# Reading an interface one mutation at a time: a nanobody against a glyoxalase-family protein

The most distinctive feature of this binding site is a tryptophan, set in a loop of the target and surrounded by other aromatic residues. The target is a glyoxalase/bleomycin resistance/extradiol dioxygenase family protein from Desulfobacterales, and the binder is a nanobody. No laboratory measurements stand behind what follows: the structures and the effects on binding are all computed, and whether any of these designs really binds is unknown.

Target sequence: MKINSLYPVIGTKNIESSRAFYAEHFDMETTFDSDWYASMKTKGDSGFELAFLDYTHPSVPVAFQVEGKGVLINIEVADVDQVYDRLGNKGVEMVLDIRSEEWGQRHFIIQDPNGILVDVIQNIEASGEYAAQYQ

Starting nanobody: QVQLVEYGGGSVQAGGYLRLSCVASGSSDPPFYMGWYRQAPGKERELVASIILGWLTDYADSVKGRFTISRDNAKNTVYLQMNSLKPEDTAVYYCAAQASSLTSERYWGQGTQVTVSS

Structure prediction before any mutation:
Amino acid sequence: MKINSLYPVIGTKNIESSRAFYAEHFDMETTFDSDWYASMKTKGDSGFELAFLDYTHPSVPVAFQVEGKGVLINIEVADVDQVYDRLGNKGVEMVLDIRSEEWGQRHFIIQDPNGILVDVIQNIEASGEYAAQYQ
Amino acid sequence: QVQLVEYGGGSVQAGGYLRLSCVASGSSDPPFYMGWYRQAPGKERELVASIILGWLTDYADSVKGRFTISRDNAKNTVYLQMNSLKPEDTAVYYCAAQASSLTSERYWGQGTQVTVSS
Repeated sequence: MKINSLYPVIGTKNIESSRAFYAEHFDMETTFDSDWYASMKTKGDSGFELAFLDYTHPSVPVAFQVEGKGVLINIEVADVDQVYDRLGNKGVEMVLDIRSEEWGQRHFIIQDPNGILVDVIQNIEASGEYAAQYQ
Repeated sequence: QVQLVEYGGGSVQAGGYLRLSCVASGSSDPPFYMGWYRQAPGKERELVASIILGWLTDYADSVKGRFTISRDNAKNTVYLQMNSLKPEDTAVYYCAAQASSLTSERYWGQGTQVTVSS
């Protein structure tokens, strides 16, 4: 089996604010934009995708007209401190303040306009007992 | 590069029907977005119907209940079934496509004339 693409389409009432949040704070490019559907990608060759759908739009089957919940979005970056400072200067509230974890992540957590947690992560060298488990 | 060719235009009496088709070529994958637009003389081009990912459909208020967009992904063809046609539906109808969700580039067909006489 060959998978040619994989991305979430998150049900939300907040299409424009969701699009604006990821465009402004994570420099994501909007590739499709309407009042009921937005598609975005990361810049560069990676092209990771995220999309938003008004779950109340008539084309959505009634049984699936529910808000997207129960997910977190992980965004791995090269310099998490630079991102932290930039978002903090824009007044973005931290759910988890920036810290380094023994298992090898330096990260902070915020919420998007939908209350979805966004974990912004820089991979770092593990320490403590976790260092013994790695090469 | 995606290439689009429209078929099925013509003349019909008010209350009649037509079925337009738009055949997409130049890509092995079905387009992310396909839409039908129309432009009457002296007016701006307007969206008539669209389809995202082969199933998320949207319609202009002026055509809801009368027009249906559908797609045959196996043939890379999108259809517009136009019922209960009115003189106000007279226009050149254009097919448009966006090949993938990774690009905002949009491709257009040459258009096909639809004329509805009273």

Numbering simply counts along each chain. The tryptophan is the target's W36. Near it lie the target's F32 and Y37, on strands, and its H57, in a loop. Polar and charged groups are also within reach, among them the target's T31, K41 and E49.

In the starting model, the nanobody's first loop (CDR1) brings F32 and Y33 to the target's F32. The second (CDR2) sets I52, L56 and D58 against the target's W36, with W55 on its P61. The third (CDR3) supplies hydrogen bonds through Q98, S101 and L102. Each mutant below is compared with the template, the best design so far.

## 1. T57R

Binding to the target after T57R is predicted to be about unchanged, so the template stays as it is. T57 sits in CDR2, where it makes only slight contact with the target's H57 and S59. In the mutant, R57 forms a hydrogen bond to the target's S59, but through its backbone. The long, charged side chain gains no clear partner of its own, which may be why so little changes.

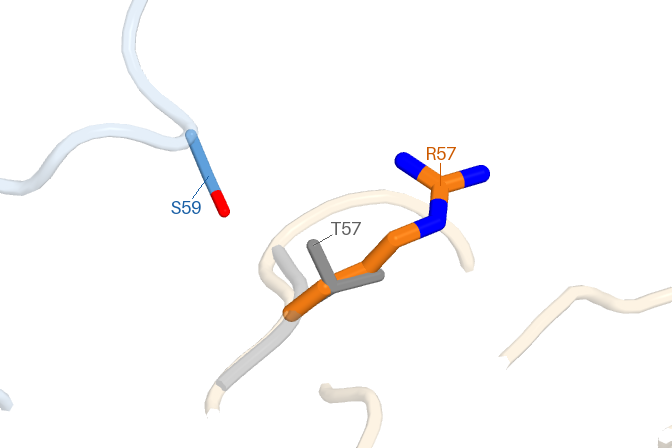
The T57R mutation near the target's S59, with the old side chain in gray, the new one in orange and the target in blue. These views use one predicted model apiece and draw its polar contacts as dashes; the description keeps to bonds found in a majority of the models.

## 2. Q98L

Within the binder, the Q98L mutation is predicted to decrease affinity for the target by a large margin; the template is kept. Q98, in CDR3, uses its side chain to hydrogen-bond to the backbone of the target's T31. The model finds no trustworthy placement for L98. A likely reason for the loss is that leucine's side chain cannot form hydrogen bonds.

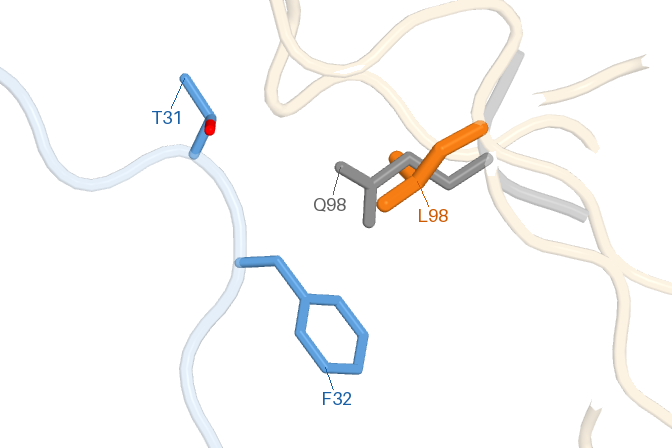
The Q98L mutation, drawn with the target's T31 and F32.

## 3. F32M, Y33E and T57P

The affinity of the F32M, Y33E, T57P mutant probably sinks far below that of the template, which carries on. In CDR1, F32 packs against the target's F32 and Y37, and Y33 against the same target phenylalanine. T57 adds only light contact from CDR2. None of the three new residues is placed reliably. Y33E puts a negative charge where an aromatic ring met another, a plausible source of trouble, but the three mutations cannot be separated here.

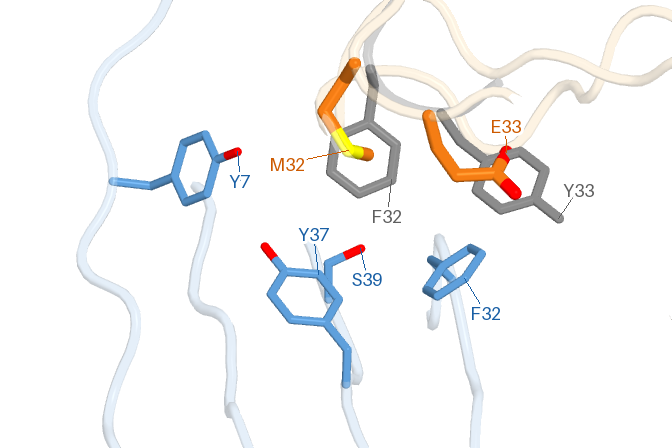
The F32M and Y33E mutations, drawn with the target's Y7, F32, Y37 and S39.

## 4. F32L

Binding to the target after F32L is predicted to be greatly reduced, and the template remains. This mutation stands alone, so the predicted loss belongs to position 32. The template's F32 packs on the target's F32 and Y37, whereas L32 has no dependable pose. Leucine is still hydrophobic, which suggests that greasiness is not enough here and that the aromatic ring matters.

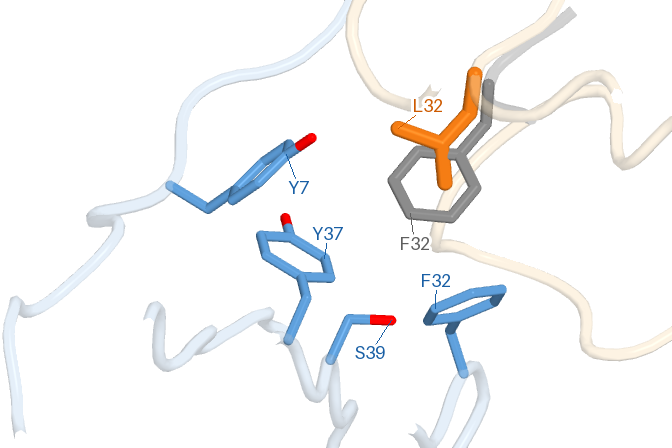
The F32L mutation, drawn with the target's Y7, F32, Y37 and S39.

## 5. T57D

Within the binder, the T57D mutation is not predicted to alter affinity for the target appreciably; the template does not change. D57 makes the same faint contact with the target's H57 and S59 as T57 did. With so little touching at this position, even a new negative charge seems to matter little.

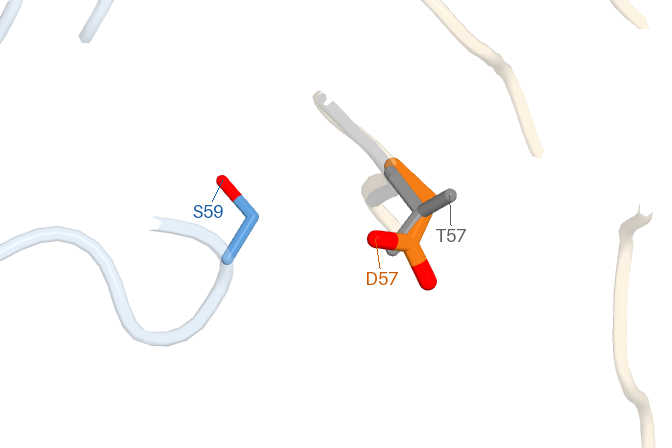
The T57D mutation near the target's S59.

## 6. W55K, Q98F and S104D

The affinity of the W55K, Q98F, S104D mutant probably sinks far below that of the template, which is retained. W55 in CDR2 packs on the target's P61, while in CDR3 Q98 hydrogen-bonds to the backbone of the target's T31 and S104 packs on that same threonine. The replacements have no reliable positions. Phenylalanine's side chain, like leucine's, cannot replace the hydrogen bond from Q98, which may contribute, though the shares of the other two mutations remain unknown.

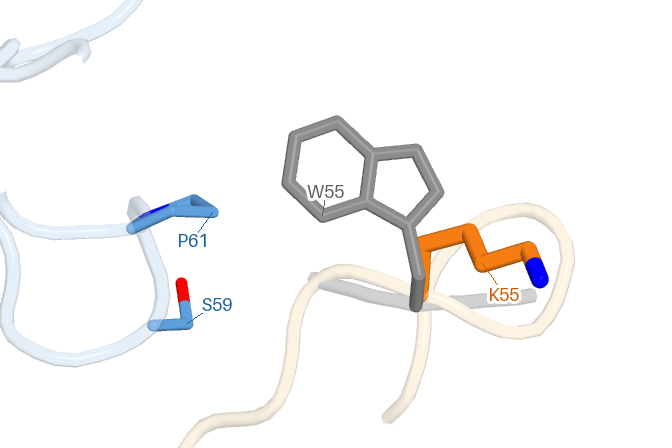
The W55K mutation, laid onto the earlier design's pose, with the target's S59 and P61.

## 7. D58H

Binding to the target after D58H is predicted to improve, and the mutation is carried into the template. Position 58 is in CDR2. Both the old aspartate and the new histidine pack on the target's W36 and H57 and hydrogen-bond to that H57. Nearby, L56 gains packing on the target's H57, while I52 loses its contact with W36. The contacts alone hardly explain the gain; perhaps an aromatic ring suits these aromatic neighbors better than a carboxylate does.

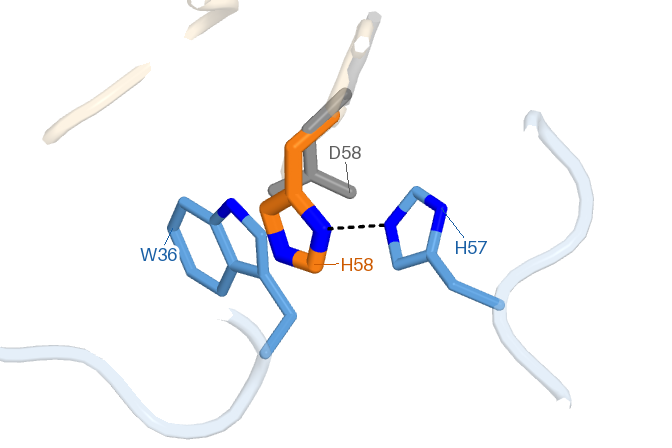
The D58H mutation, drawn with the target's W36 and H57.

## 8. L53R and H58D

Within the binder, the L53R and H58D mutations together are predicted to decrease affinity for the target, so the template keeps L53 and H58. In CDR2, L53 only grazes the target's Y7 and Y37. R53 does more on paper, hydrogen-bonding to both tyrosines and packing on Y7. D58 keeps its contacts with the target's W36 and H57, but L56 loses packing on the target's L53 and H57. That loss may outweigh the new hydrogen bonds, though the pair cannot be untangled.

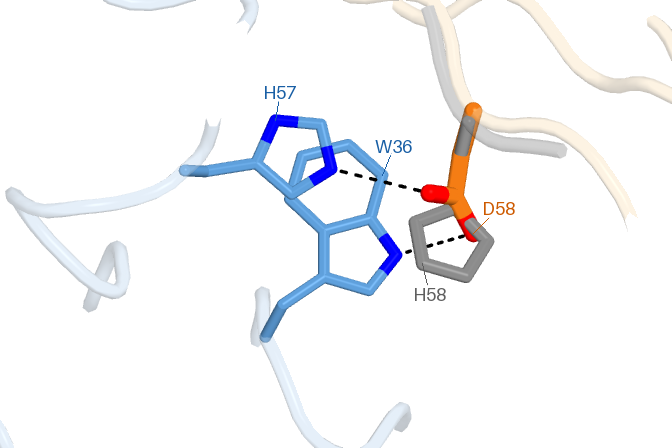
The H58D mutation, drawn with the target's W36 and H57.

## 9. Y33W, L56I and Q98W

The affinity of the Y33W, L56I, Q98W mutant probably sinks far below that of the template, which stands. Y33 packs on the target's F32, L56 on its W36, Y37, L53 and H57, and Q98 hydrogen-bonds to the backbone of its T31. No replacement has a confident position. Q98W trades a polar amide for a much larger aromatic group, which may disturb that bond, but the combination hides each mutation's share.

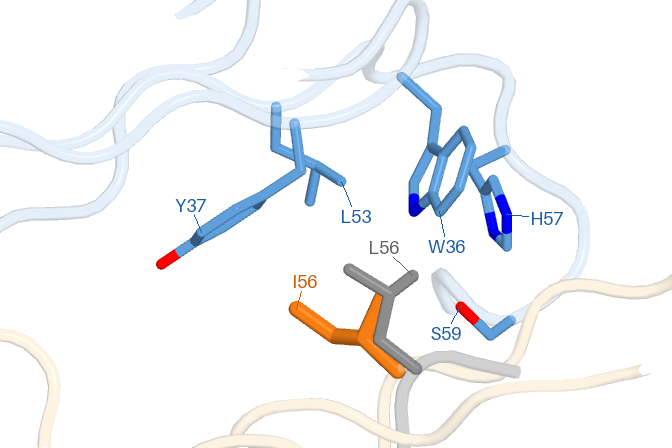
The L56I mutation, drawn with the target's W36, Y37, L53, H57 and S59.

## 10. H58D and S101P

Binding to the target after H58D and S101P is predicted to be greatly reduced; neither mutation is kept. H58 packs on the target's W36 and H57. S101, in CDR3, forms a backbone hydrogen bond to the target's T31 and another hydrogen bond to its E49. The mutant's pose is too uncertain to read. Proline has no hydroxyl to offer E49, a possible part of the loss, but H58D changes at the same time.

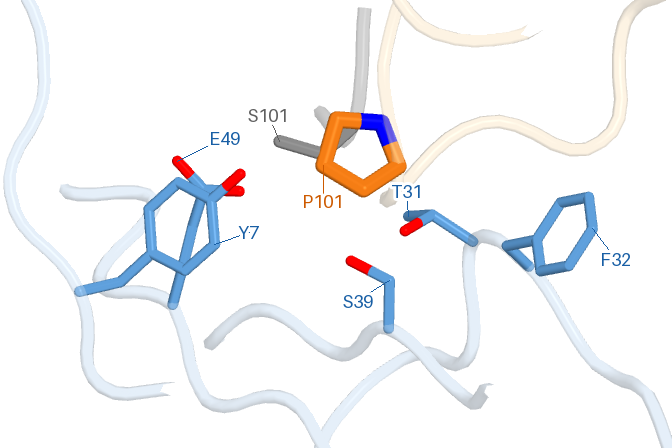
The S101P mutation, laid onto the earlier design's pose, with the target's Y7, T31, F32, S39 and E49.

## 11. Y33F, T57R and L102R

Within the binder, the Y33F, T57R and L102R mutations together are predicted to increase affinity for the target, and all three enter the template. F33 still packs on the target's F32, and R57 gains a backbone hydrogen bond to the target's S59. In CDR3, L102 packed on the target's K41, G47 and E49; R102 packs on E49, forms a salt bridge with it, and makes a backbone hydrogen bond to K41. Pairing opposite charges may well help, but the gain belongs to the trio.

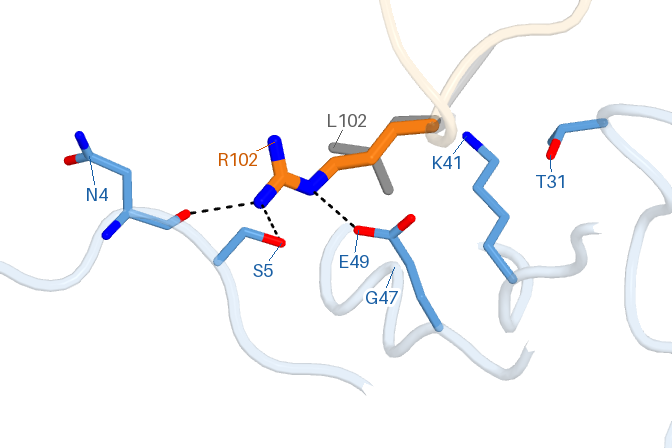
The L102R mutation, drawn with the target's N4, S5, T31, K41, G47 and E49.

## 12. L56F, S101G and R106W

The affinity of the L56F, S101G, R106W mutant probably sinks far below that of the template, which is unchanged. L56 packs on the target's W36, Y37, L53 and H57, S101 hydrogen-bonds to its T31 and E49, and R106, in CDR3, lightly brushes its F32. The new residues cannot be placed with confidence. Glycine has no side chain with which to hold E49, one possible cost among three mutations.

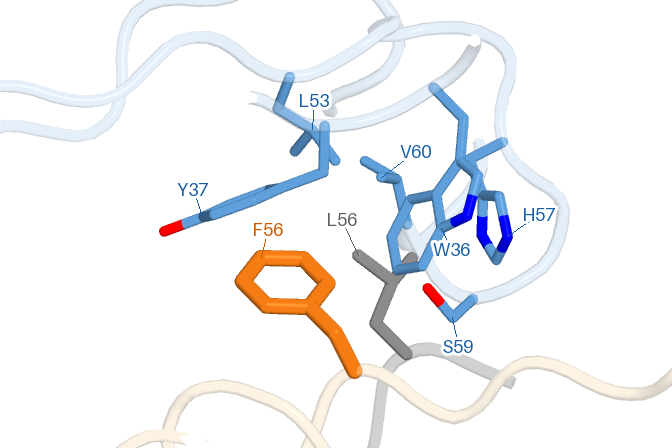
The L56F mutation, drawn with the target's W36, Y37, L53, H57, S59 and V60.

## 13. L53W and G54S

Binding to the target after L53W and G54S is predicted to improve, and both mutations join the template. In CDR2, L53 barely meets the target's Y7 and Y37. W53 packs on the target's V9 and Y37 and hydrogen-bonds to its Y7. Neither G54 nor S54 has a steady contact with the target. The large aromatic side chain at position 53 is therefore the likelier contributor, although G54S is never tested alone.

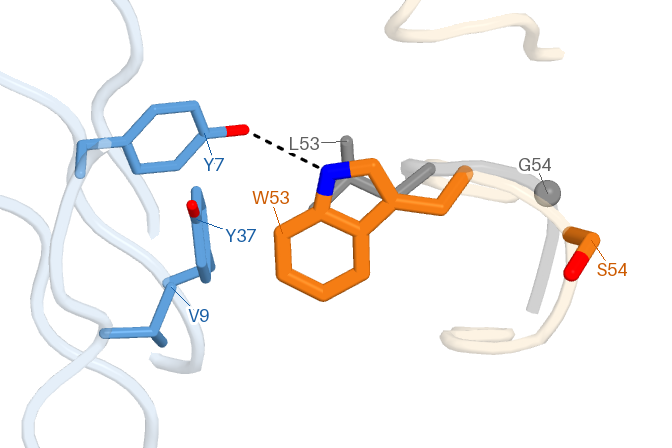
The L53W and G54S mutations, drawn with the target's Y7, V9 and Y37.

## 14. F33W, S50I and L56R

Within the binder, the F33W, S50I and L56R mutations together are predicted to decrease affinity for the target by a large margin; the template holds. F33 packs on the target's F32, S50 in CDR2 only skims its W36, and L56 packs on its W36, Y37, L53 and H57. The mutant has no dependable pose. L56R places a positive charge in a largely hydrophobic contact, a plausible but unisolated cause.

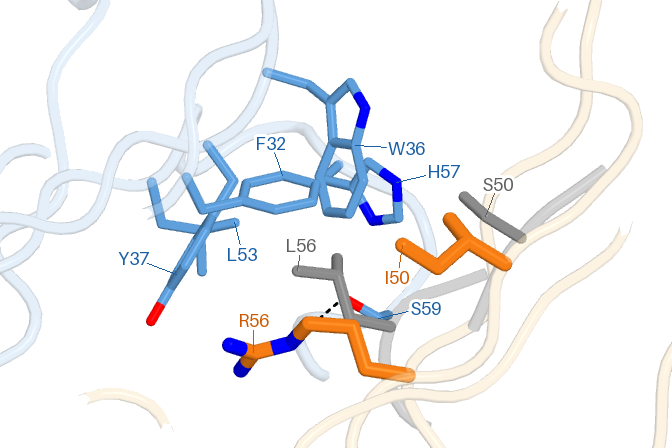
The L56R and S50I mutations, drawn with the target's F32, W36, Y37, L53, H57 and S59.

## 15. H58D

The affinity of the H58D mutant probably sinks below that of the template, so H58 stays. This time the mutation is alone. H58 packs on the target's W36 and hydrogen-bonds to its H57. D58 also packs on W36 and hydrogen-bonds to both residues, yet the framework residue L47 loses its packing on W36. An extra hydrogen bond does not rescue the mutant, which fits the idea that an aromatic ring is preferred here.

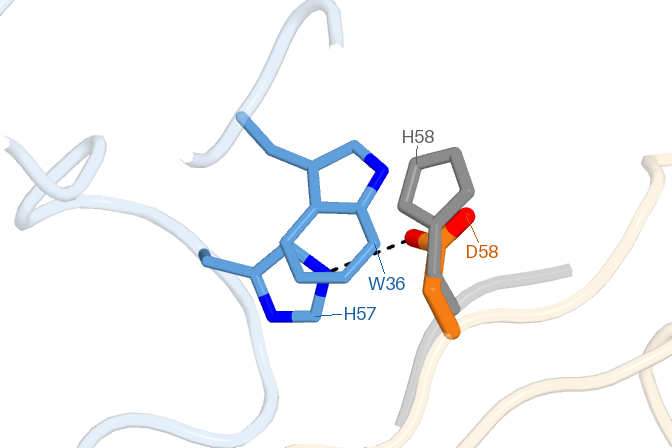
The H58D mutation, drawn with the target's W36 and H57.

## 16. L56G

Binding to the target after L56G is predicted to be greatly reduced, and L56 remains in the template. L56 packs on the target's W36, Y37, L53 and H57; G56 only grazes W36 and S59. Elsewhere, W53 loses its contacts with the target's Y7 and V9, and L47 its packing on W36. I52 gains packing on W36, and S101 a hydrogen bond to Y7. Glycine has no side chain to fill the space, the simplest explanation for a loss these gains do not offset.

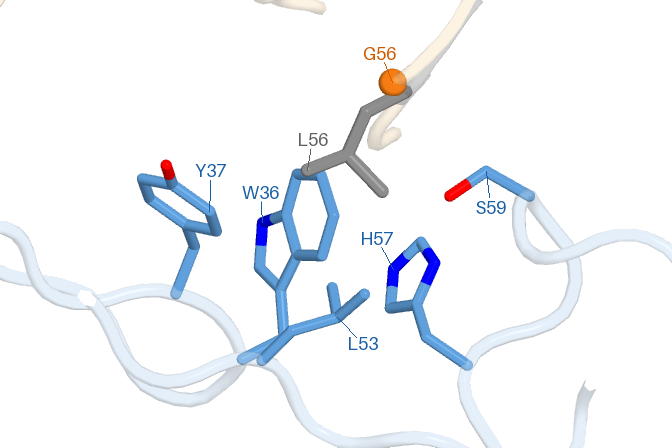
The L56G mutation, drawn with the target's W36, Y37, L53, H57 and S59.

## 17. I52Y and R57S

Within the binder, the I52Y and R57S mutations together are predicted to decrease affinity for the target by a large margin, and the template is kept. I52 packs on the target's F32 and Y37, and R57 makes a backbone hydrogen bond to its S59. Neither new residue is placed reliably. Tyrosine is bulkier than isoleucine and may not fit the same space, but the two mutations are not separated.

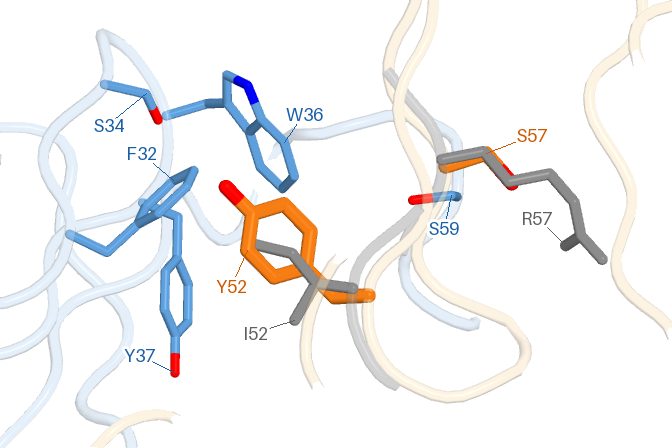
The I52Y and R57S mutations, drawn with the target's F32, S34, W36, Y37 and S59.

## The best design

The best design is the template left after mutant 13. It differs from the start by Y33F, L53W, G54S, T57R, D58H and L102R, and its predicted binding is far better.

Final nanobody: QVQLVEYGGGSVQAGGYLRLSCVASGSSDPPFFMGWYRQAPGKERELVASIIWSWLRHYADSVKGRFTISRDNAKNTVYLQMNSLKPEDTAVYYCAAQASSRTSERYWGQGTQVTVSS

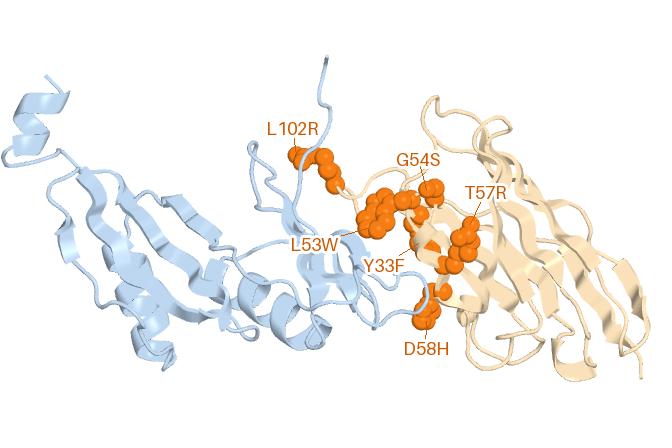
The whole final complex, with the target in pale blue, the nanobody in pale orange and the side chains that differ from the start as orange spheres.

## What this target wants from a binder

The predictions favor a hydrophobic, aromatic-rich core edged by a few well-placed polar contacts. At position 32, keep phenylalanine against the target's F32 and Y37; even leucine alone is predicted to cost a great deal. At position 33, phenylalanine and tyrosine both appear in well-ranked designs, while tryptophan and glutamate appear only in failing combinations. At position 56, keep leucine among the target's W36, Y37, L53 and H57. Glycine alone is predicted to be much worse, and isoleucine, phenylalanine and arginine fare badly in company.

Position 58 favors histidine over aspartate, a preference seen in both directions. Tryptophan at position 53 looks promising beside the target's Y7, V9 and Y37, though it arrived with G54S.

In CDR3, position 98 needs a side chain that can hydrogen-bond to the backbone of the target's T31. Leucine alone is predicted to be far worse, and phenylalanine and tryptophan do no better in combinations. Serine at 101 is worth keeping for its bonds to the target's T31 and E49, though its replacements were never tested alone. Arginine at 102 suits the negative charge of the target's E49, with the credit shared among three mutations.

Position 57 is more forgiving: threonine, arginine and aspartate ranked about equally in the starting design. Above all, avoid trimming the core or giving up the Q98 hydrogen bond, and do not judge a mutation by its number of hydrogen bonds alone.